# Mutations in a minibinder against a putative pre-16S rRNA nuclease

The surface covered by this binder combines a helical face and an adjacent loop of a putative pre-16S rRNA nuclease from Bacteroidota. The 64-residue minibinder meets it with its second and third helices and their neighboring loops. All structures and binding effects described here come from computation, not experiment.

Target sequence: MGRIIAIDYGRKRTGIAATDILQMIANGVATVPSGEVVKYLSDYISREPVDLFVVGLRKQMNNEPSENMKYVEAFVTHLKRTIPSIPVTYYDERFTSVLAHKAMLEGGLKKKKRQDKGLVDEISAVIILQAYLESKKYQL

Starting binder sequence: MTAEEFMRRVRRRYDEAVKRGELRFGRFALIAVIEFVRVMDFSREDFRRFRAFMNELGREAARQ

Each variant mutates the best binder so far, called the reference, and is compared with it.

## Ala62→Val

Ala62→Val yields a binder predicted to grip the target more firmly than the start, and it becomes the reference. In helix 3, alanine only grazes target Leu22 and Met24. The larger valine rests against both, probably burying more nonpolar surface.

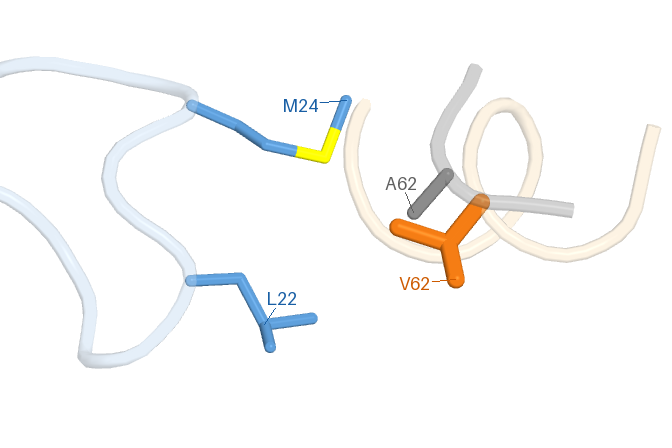
Ala62→Val beside target Leu22 and Met24, with the old side chain gray, the new one orange and target residues blue. In every panel, a dashed line is a polar contact in that particular model; a bond that most other predictions lack is treated as absent in the text.

## Leu30→Ile/Val37→Asp/Phe42→Ala

Predicted affinity for Leu30→Ile/Val37→Asp/Phe42→Ala declines steeply, and the variant cannot be placed reliably. In the reference, Leu30 meets target Gln130 and Ala131, Val37 meets target Leu105 and Leu109, and Phe42 meets target Leu119 and Ile123. A charge among leucines and a missing ring are both plausible causes.

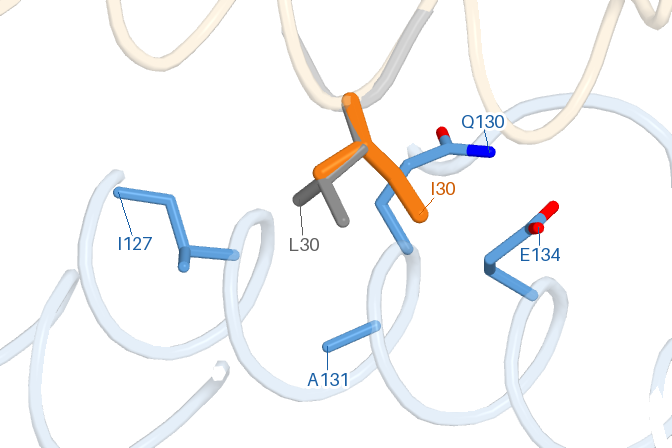
Leu30→Ile, laid onto the reference pose, near target Ile127, Gln130, Ala131 and Glu134.

## Phe25→Trp/Leu30→Thr/Arg51→Ser

Against the reference, Phe25→Trp/Leu30→Thr/Arg51→Ser likely ties on computed binding and is not kept. Trp25 hydrogen-bonds to the backbone of target Met24, and Thr30 to target Gln130. These gains may offset the loss of the Arg51 contacts with target Ile25 and Ala26, and of binder Arg27's hold on target Glu134.

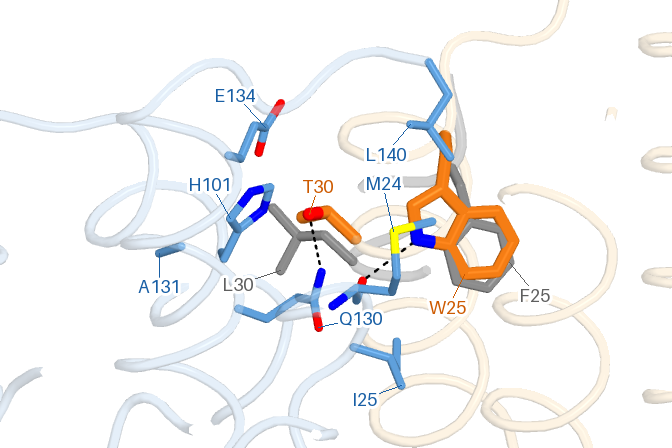
Leu30→Thr and Phe25→Trp with target Met24, Ile25, Gln130 and Glu134.

## Arg27→Ser

Arg27→Ser gives a binder expected to hold the target far less firmly. In helix 2, arginine lies against target Glu134, makes a backbone hydrogen bond with it and also bonds to target Tyr138. Serine offers only a hydrogen bond to Glu134, suggesting that arginine's reach matters.

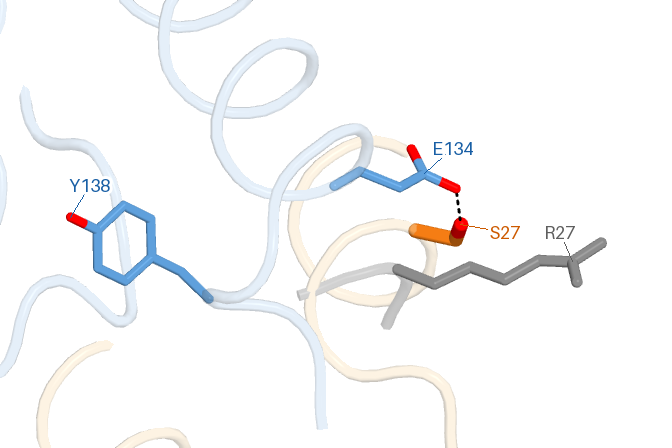
Arg27→Ser with target Glu134 and Tyr138.

## Leu30→Asp/Val37→Met/Arg51→Gln

Modelled affinity for Leu30→Asp/Val37→Met/Arg51→Gln falls below the reference. The binder shifts: Asp30 hydrogen-bonds to target His101, Met37 trades target Leu109 for Leu119 and Val120, and Gln51 only skims target Asn27 and Gly28. No single mutation can be blamed.

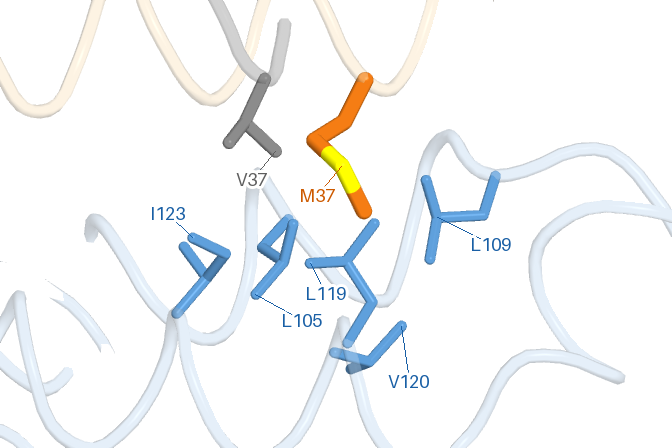
Val37→Met among target Leu105, Leu109, Leu119 and Val120.

## Phe47→Leu

Against the reference, Phe47→Leu is predicted to lose heavily on binding. The helix 3 ring sits against target Leu119 and Ile123, whereas leucine scarcely reaches Leu119 and the binder moves. This patch appears to need the ring's size or shape as well as its hydrophobicity.

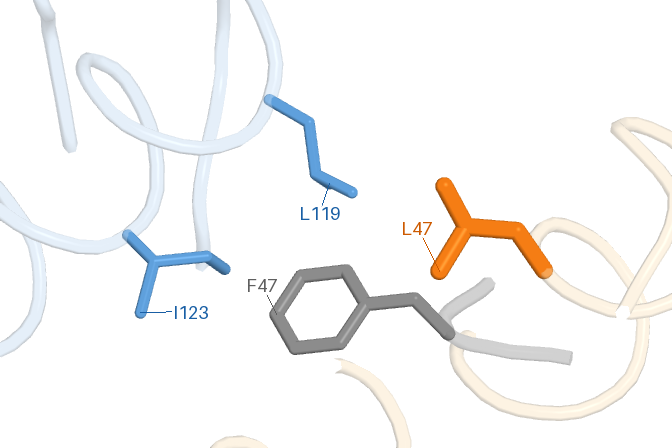
Phe47→Leu with target Leu119 and Ile123.

## Leu30→Glu

Leu30→Glu yields a much weaker predicted grip, with no dependable bound arrangement. Leucine lies against target Gln130 and Ala131. A carboxylate there would probably be costly to bury and might repel nearby target Glu134.

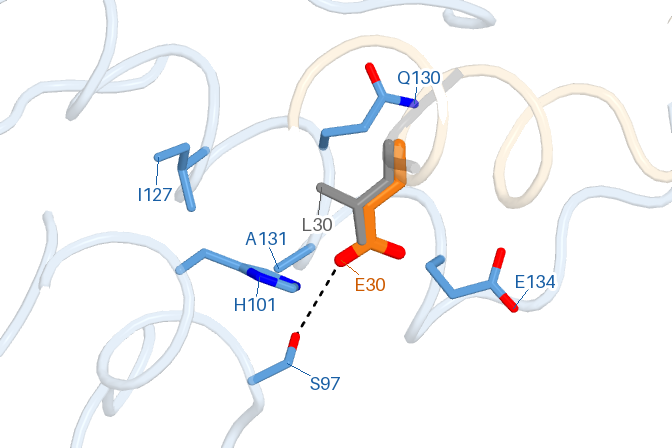
Leu30→Glu with target His101, Gln130, Ala131 and Glu134.

## Val37→Trp

Computed affinity for Val37→Trp drops sharply. Valine fits against target Leu105 and Leu109, while tryptophan instead meets target Gly107, Val120, Ile123 and Ile127 in a shifted pose. The indole seems too large for the original site.

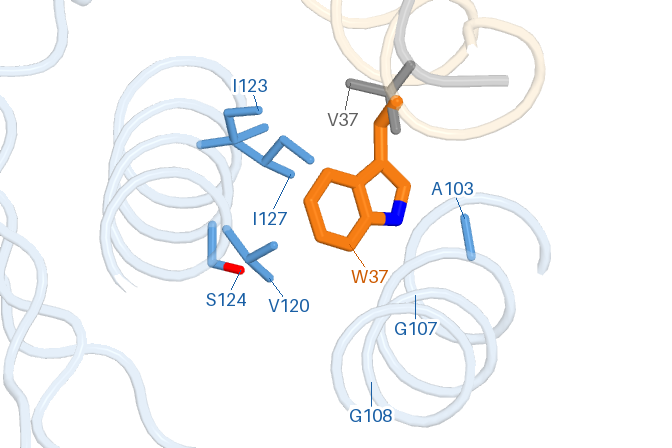
Val37→Trp with target Gly107, Val120, Ile123 and Ile127.

## Arg38→Met

Arg38→Met is expected to lose to the reference on binding by a wide margin. The helix 2 arginine leans on target Met104, and methionine keeps no lasting contact. That loss may contribute, but does not readily explain so large an effect.

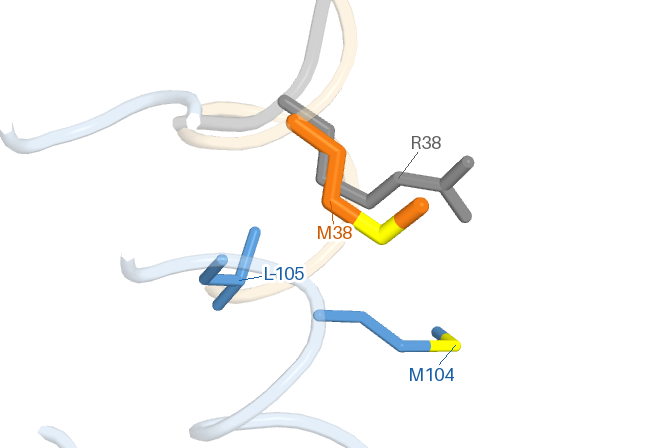
Arg38→Met near target Met104 and Leu105.

## Ile34→Arg/Arg51→Asn/Met54→Phe

Ile34→Arg/Arg51→Asn/Met54→Phe produces a binder predicted to grip far less firmly, and its placement is uncertain. In the reference, Ile34 has no stable partner, while Arg51 and Met54 both touch target Ile25. Disturbed packing there or the new charge at position 34 could be responsible.

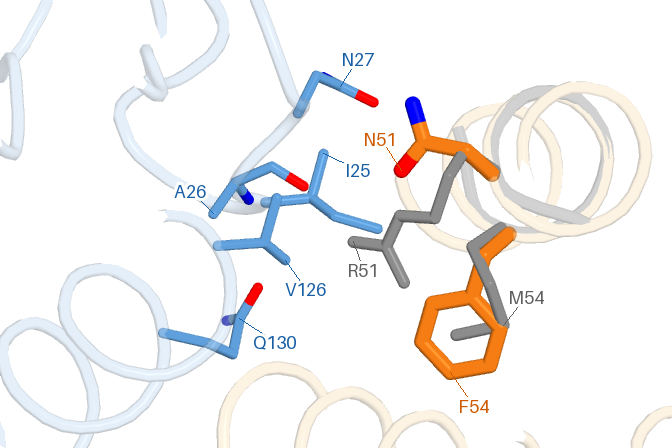
Arg51→Asn and Met54→Phe, laid onto the reference pose, near target Ile25, Ala26 and Asn27.

## Arg24→Glu/Arg44→Gln/Val62→Asn

Predicted affinity for Arg24→Glu/Arg44→Gln/Val62→Asn shows a large decline, and no trustworthy pose emerges. In the reference, Arg24 forms a salt bridge with target Glu134, and Arg44 with target Asp116 and Glu122. The variant reverses one charge, removes the other and makes position 62 polar, any of which could hurt.

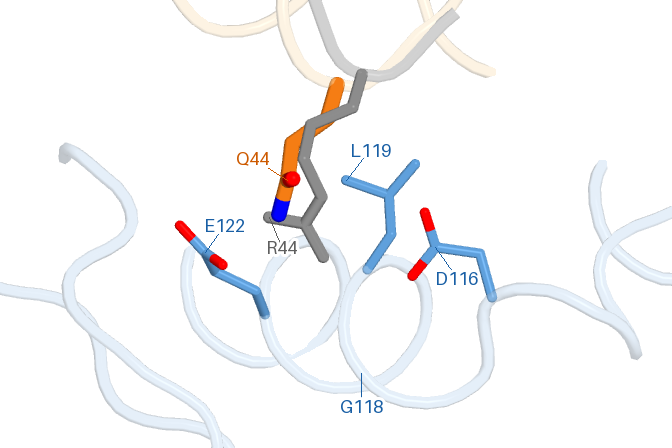
Arg44→Gln with target Asp116, Leu119 and Glu122.

## Met54→Ile

Against the reference, Met54→Ile likely loses badly on modelled binding. Methionine reaches from helix 3 to target Ile25. Isoleucine, shorter and branched near the backbone, apparently cannot. The binder shifts, and its Phe25 and Arg27 also lose contacts.

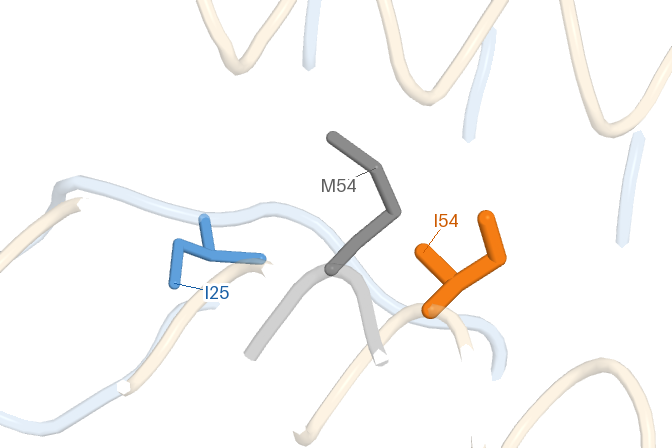
Met54→Ile with target Ile25.

## Gly26→His/Arg27→Asn/Arg44→Tyr

Gly26→His/Arg27→Asn/Arg44→Tyr yields a far looser predicted hold. Where glycine made little contact, His26 meets target Met24, Leu133 and Glu134. However, Asn27 loses the hydrogen bonds to target Glu134 and Tyr138, and Tyr44 replaces the salt bridges with a hydrogen bond to target Glu122. Losing the arginines may outweigh any gain.

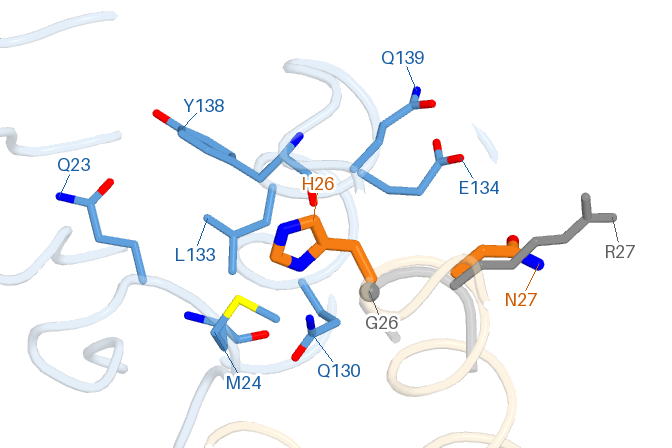
Gly26→His and Arg27→Asn with target Met24, Leu133, Glu134 and Tyr138.

## Phe25→Tyr/Arg27→Lys/Gly58→Ala

Expected affinity for Phe25→Tyr/Arg27→Lys/Gly58→Ala falls far below the reference. Tyr25 loses target Met24, Lys27 touches target Glu134 without arginine's hydrogen bonds, and Ala58 meets target Ile25. Though individually conservative, these mutations together displace the binder.

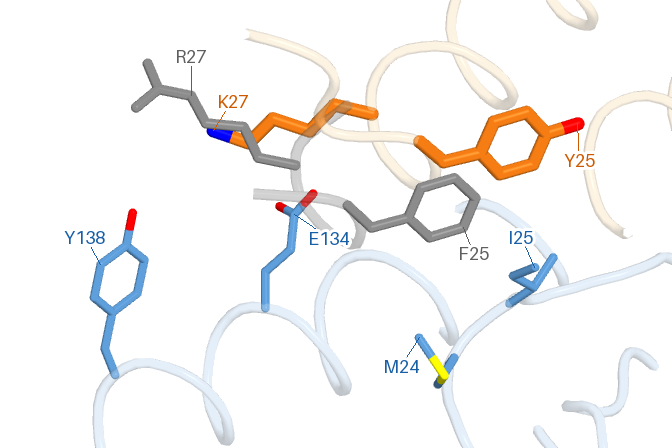
Arg27→Lys and Phe25→Tyr with target Met24, Ile25, Glu134 and Tyr138.

## Arg24→Tyr

Against the reference, Arg24→Tyr is predicted to lose on binding. The loop arginine pairs with target Glu134 and hydrogen-bonds to target Tyr138. Tyrosine merely brushes target Lys137, so the lost polar contacts are a likely cause.

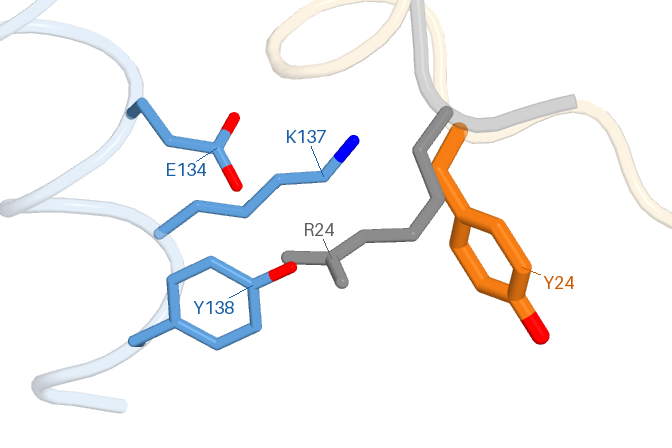
Arg24→Tyr with target Glu134, Lys137 and Tyr138.

## Arg51→Gln

Arg51→Gln yields a binder predicted to grip more firmly, and it becomes the reference, retaining Val62. Arginine touches target Ile25 and bonds to the Ala26 backbone, whereas glutamine lies against target Asn27 and bonds to the Gly28 backbone. Binder Arg48 also gains a salt bridge with target Glu122, and both changes may help. The earlier decline with Gln51 therefore probably reflects the accompanying mutations.

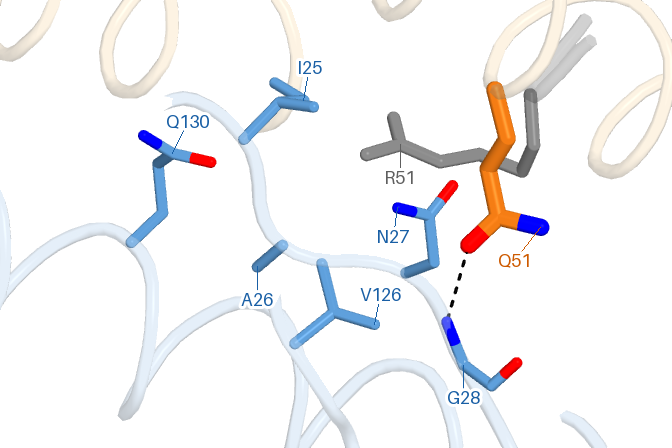
Arg51→Gln with target Ile25, Ala26, Asn27 and Gly28.

## Phe6→His/Gly26→Tyr/Val62→Ala

Computed affinity for Phe6→His/Gly26→Tyr/Val62→Ala improves, making this the reference. Glycine only skirts the target, but Tyr26 nestles against target Met24, Leu133, Glu134 and Lys137 and hydrogen-bonds to the Gln23 backbone. Position 6 in helix 1 makes no persistent contact either way, and restoring Ala62 loosens contact with target Met24. Tyr26 is a plausible contributor, but its effect is not isolated.

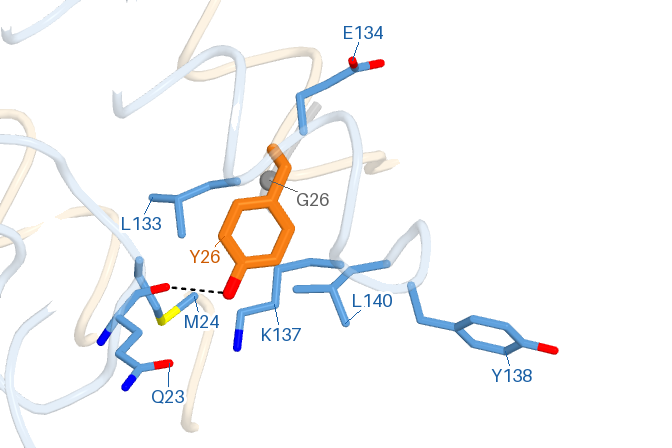
Gly26→Tyr with target Gln23, Met24, Leu133, Glu134 and Lys137.

## Arg24→Lys/Tyr26→Phe/Leu30→Val

Against the reference, Arg24→Lys/Tyr26→Phe/Leu30→Val likely ties on predicted binding and is not kept. Lys24 meets target Tyr138, replacing an arginine that now hardly engages the target. Phe26 keeps the ring's packing without the hydrogen bond, and Val30 retains target Gln130 and Glu134 but loses Val98 and Ala131. The tyrosine hydroxyl seems dispensable, unless the other mutations compensate.

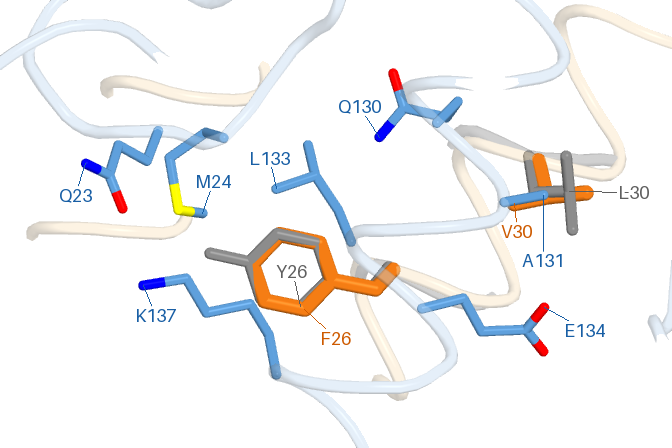
Tyr26→Phe and Leu30→Val with target Gln23, Met24, Gln130, Leu133 and Glu134.

## Phe6→His/Gly26→Tyr/Arg51→Gln and the target's preferences

The best design differs from the start by Phe6→His/Gly26→Tyr/Arg51→Gln. It is predicted to bind far better, and its interface is modelled with confidence.

Final binder sequence: MTAEEHMRRVRRRYDEAVKRGELRFYRFALIAVIEFVRVMDFSREDFRRFQAFMNELGREAARQ

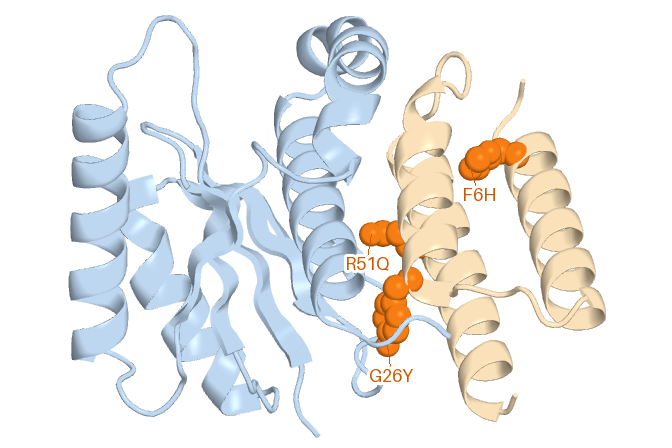
The final complex, with the target pale blue, the binder pale orange and side chains that differ from the start as orange spheres.

Along the target's helices, the predictions favor closely fitted nonpolar side chains: binder Phe42 and Phe47 against target Leu119 and Ile123, and a compact Val37 against target Leu105 and Leu109. Binder position 30 suits leucine, with valine or threonine tolerated in combinations. At the target's loop and strand, they favor binder Phe25 and Met54 against target Ile25, glutamine at 51 and probably an aromatic ring at 26. Valine at 62 helps alone, though the best design lacks it.

The predictions also favor keeping binder Arg44 opposite target Asp116 and Glu122, and Arg38 beside target Met104. Binder Arg24 and Arg27 matter in the Gly26 background, although neither is a main contact in the final complex. The changes to avoid are acids at 30 and probably 37, a bulky ring at 37, and shorter side chains at 27, 47 or 54.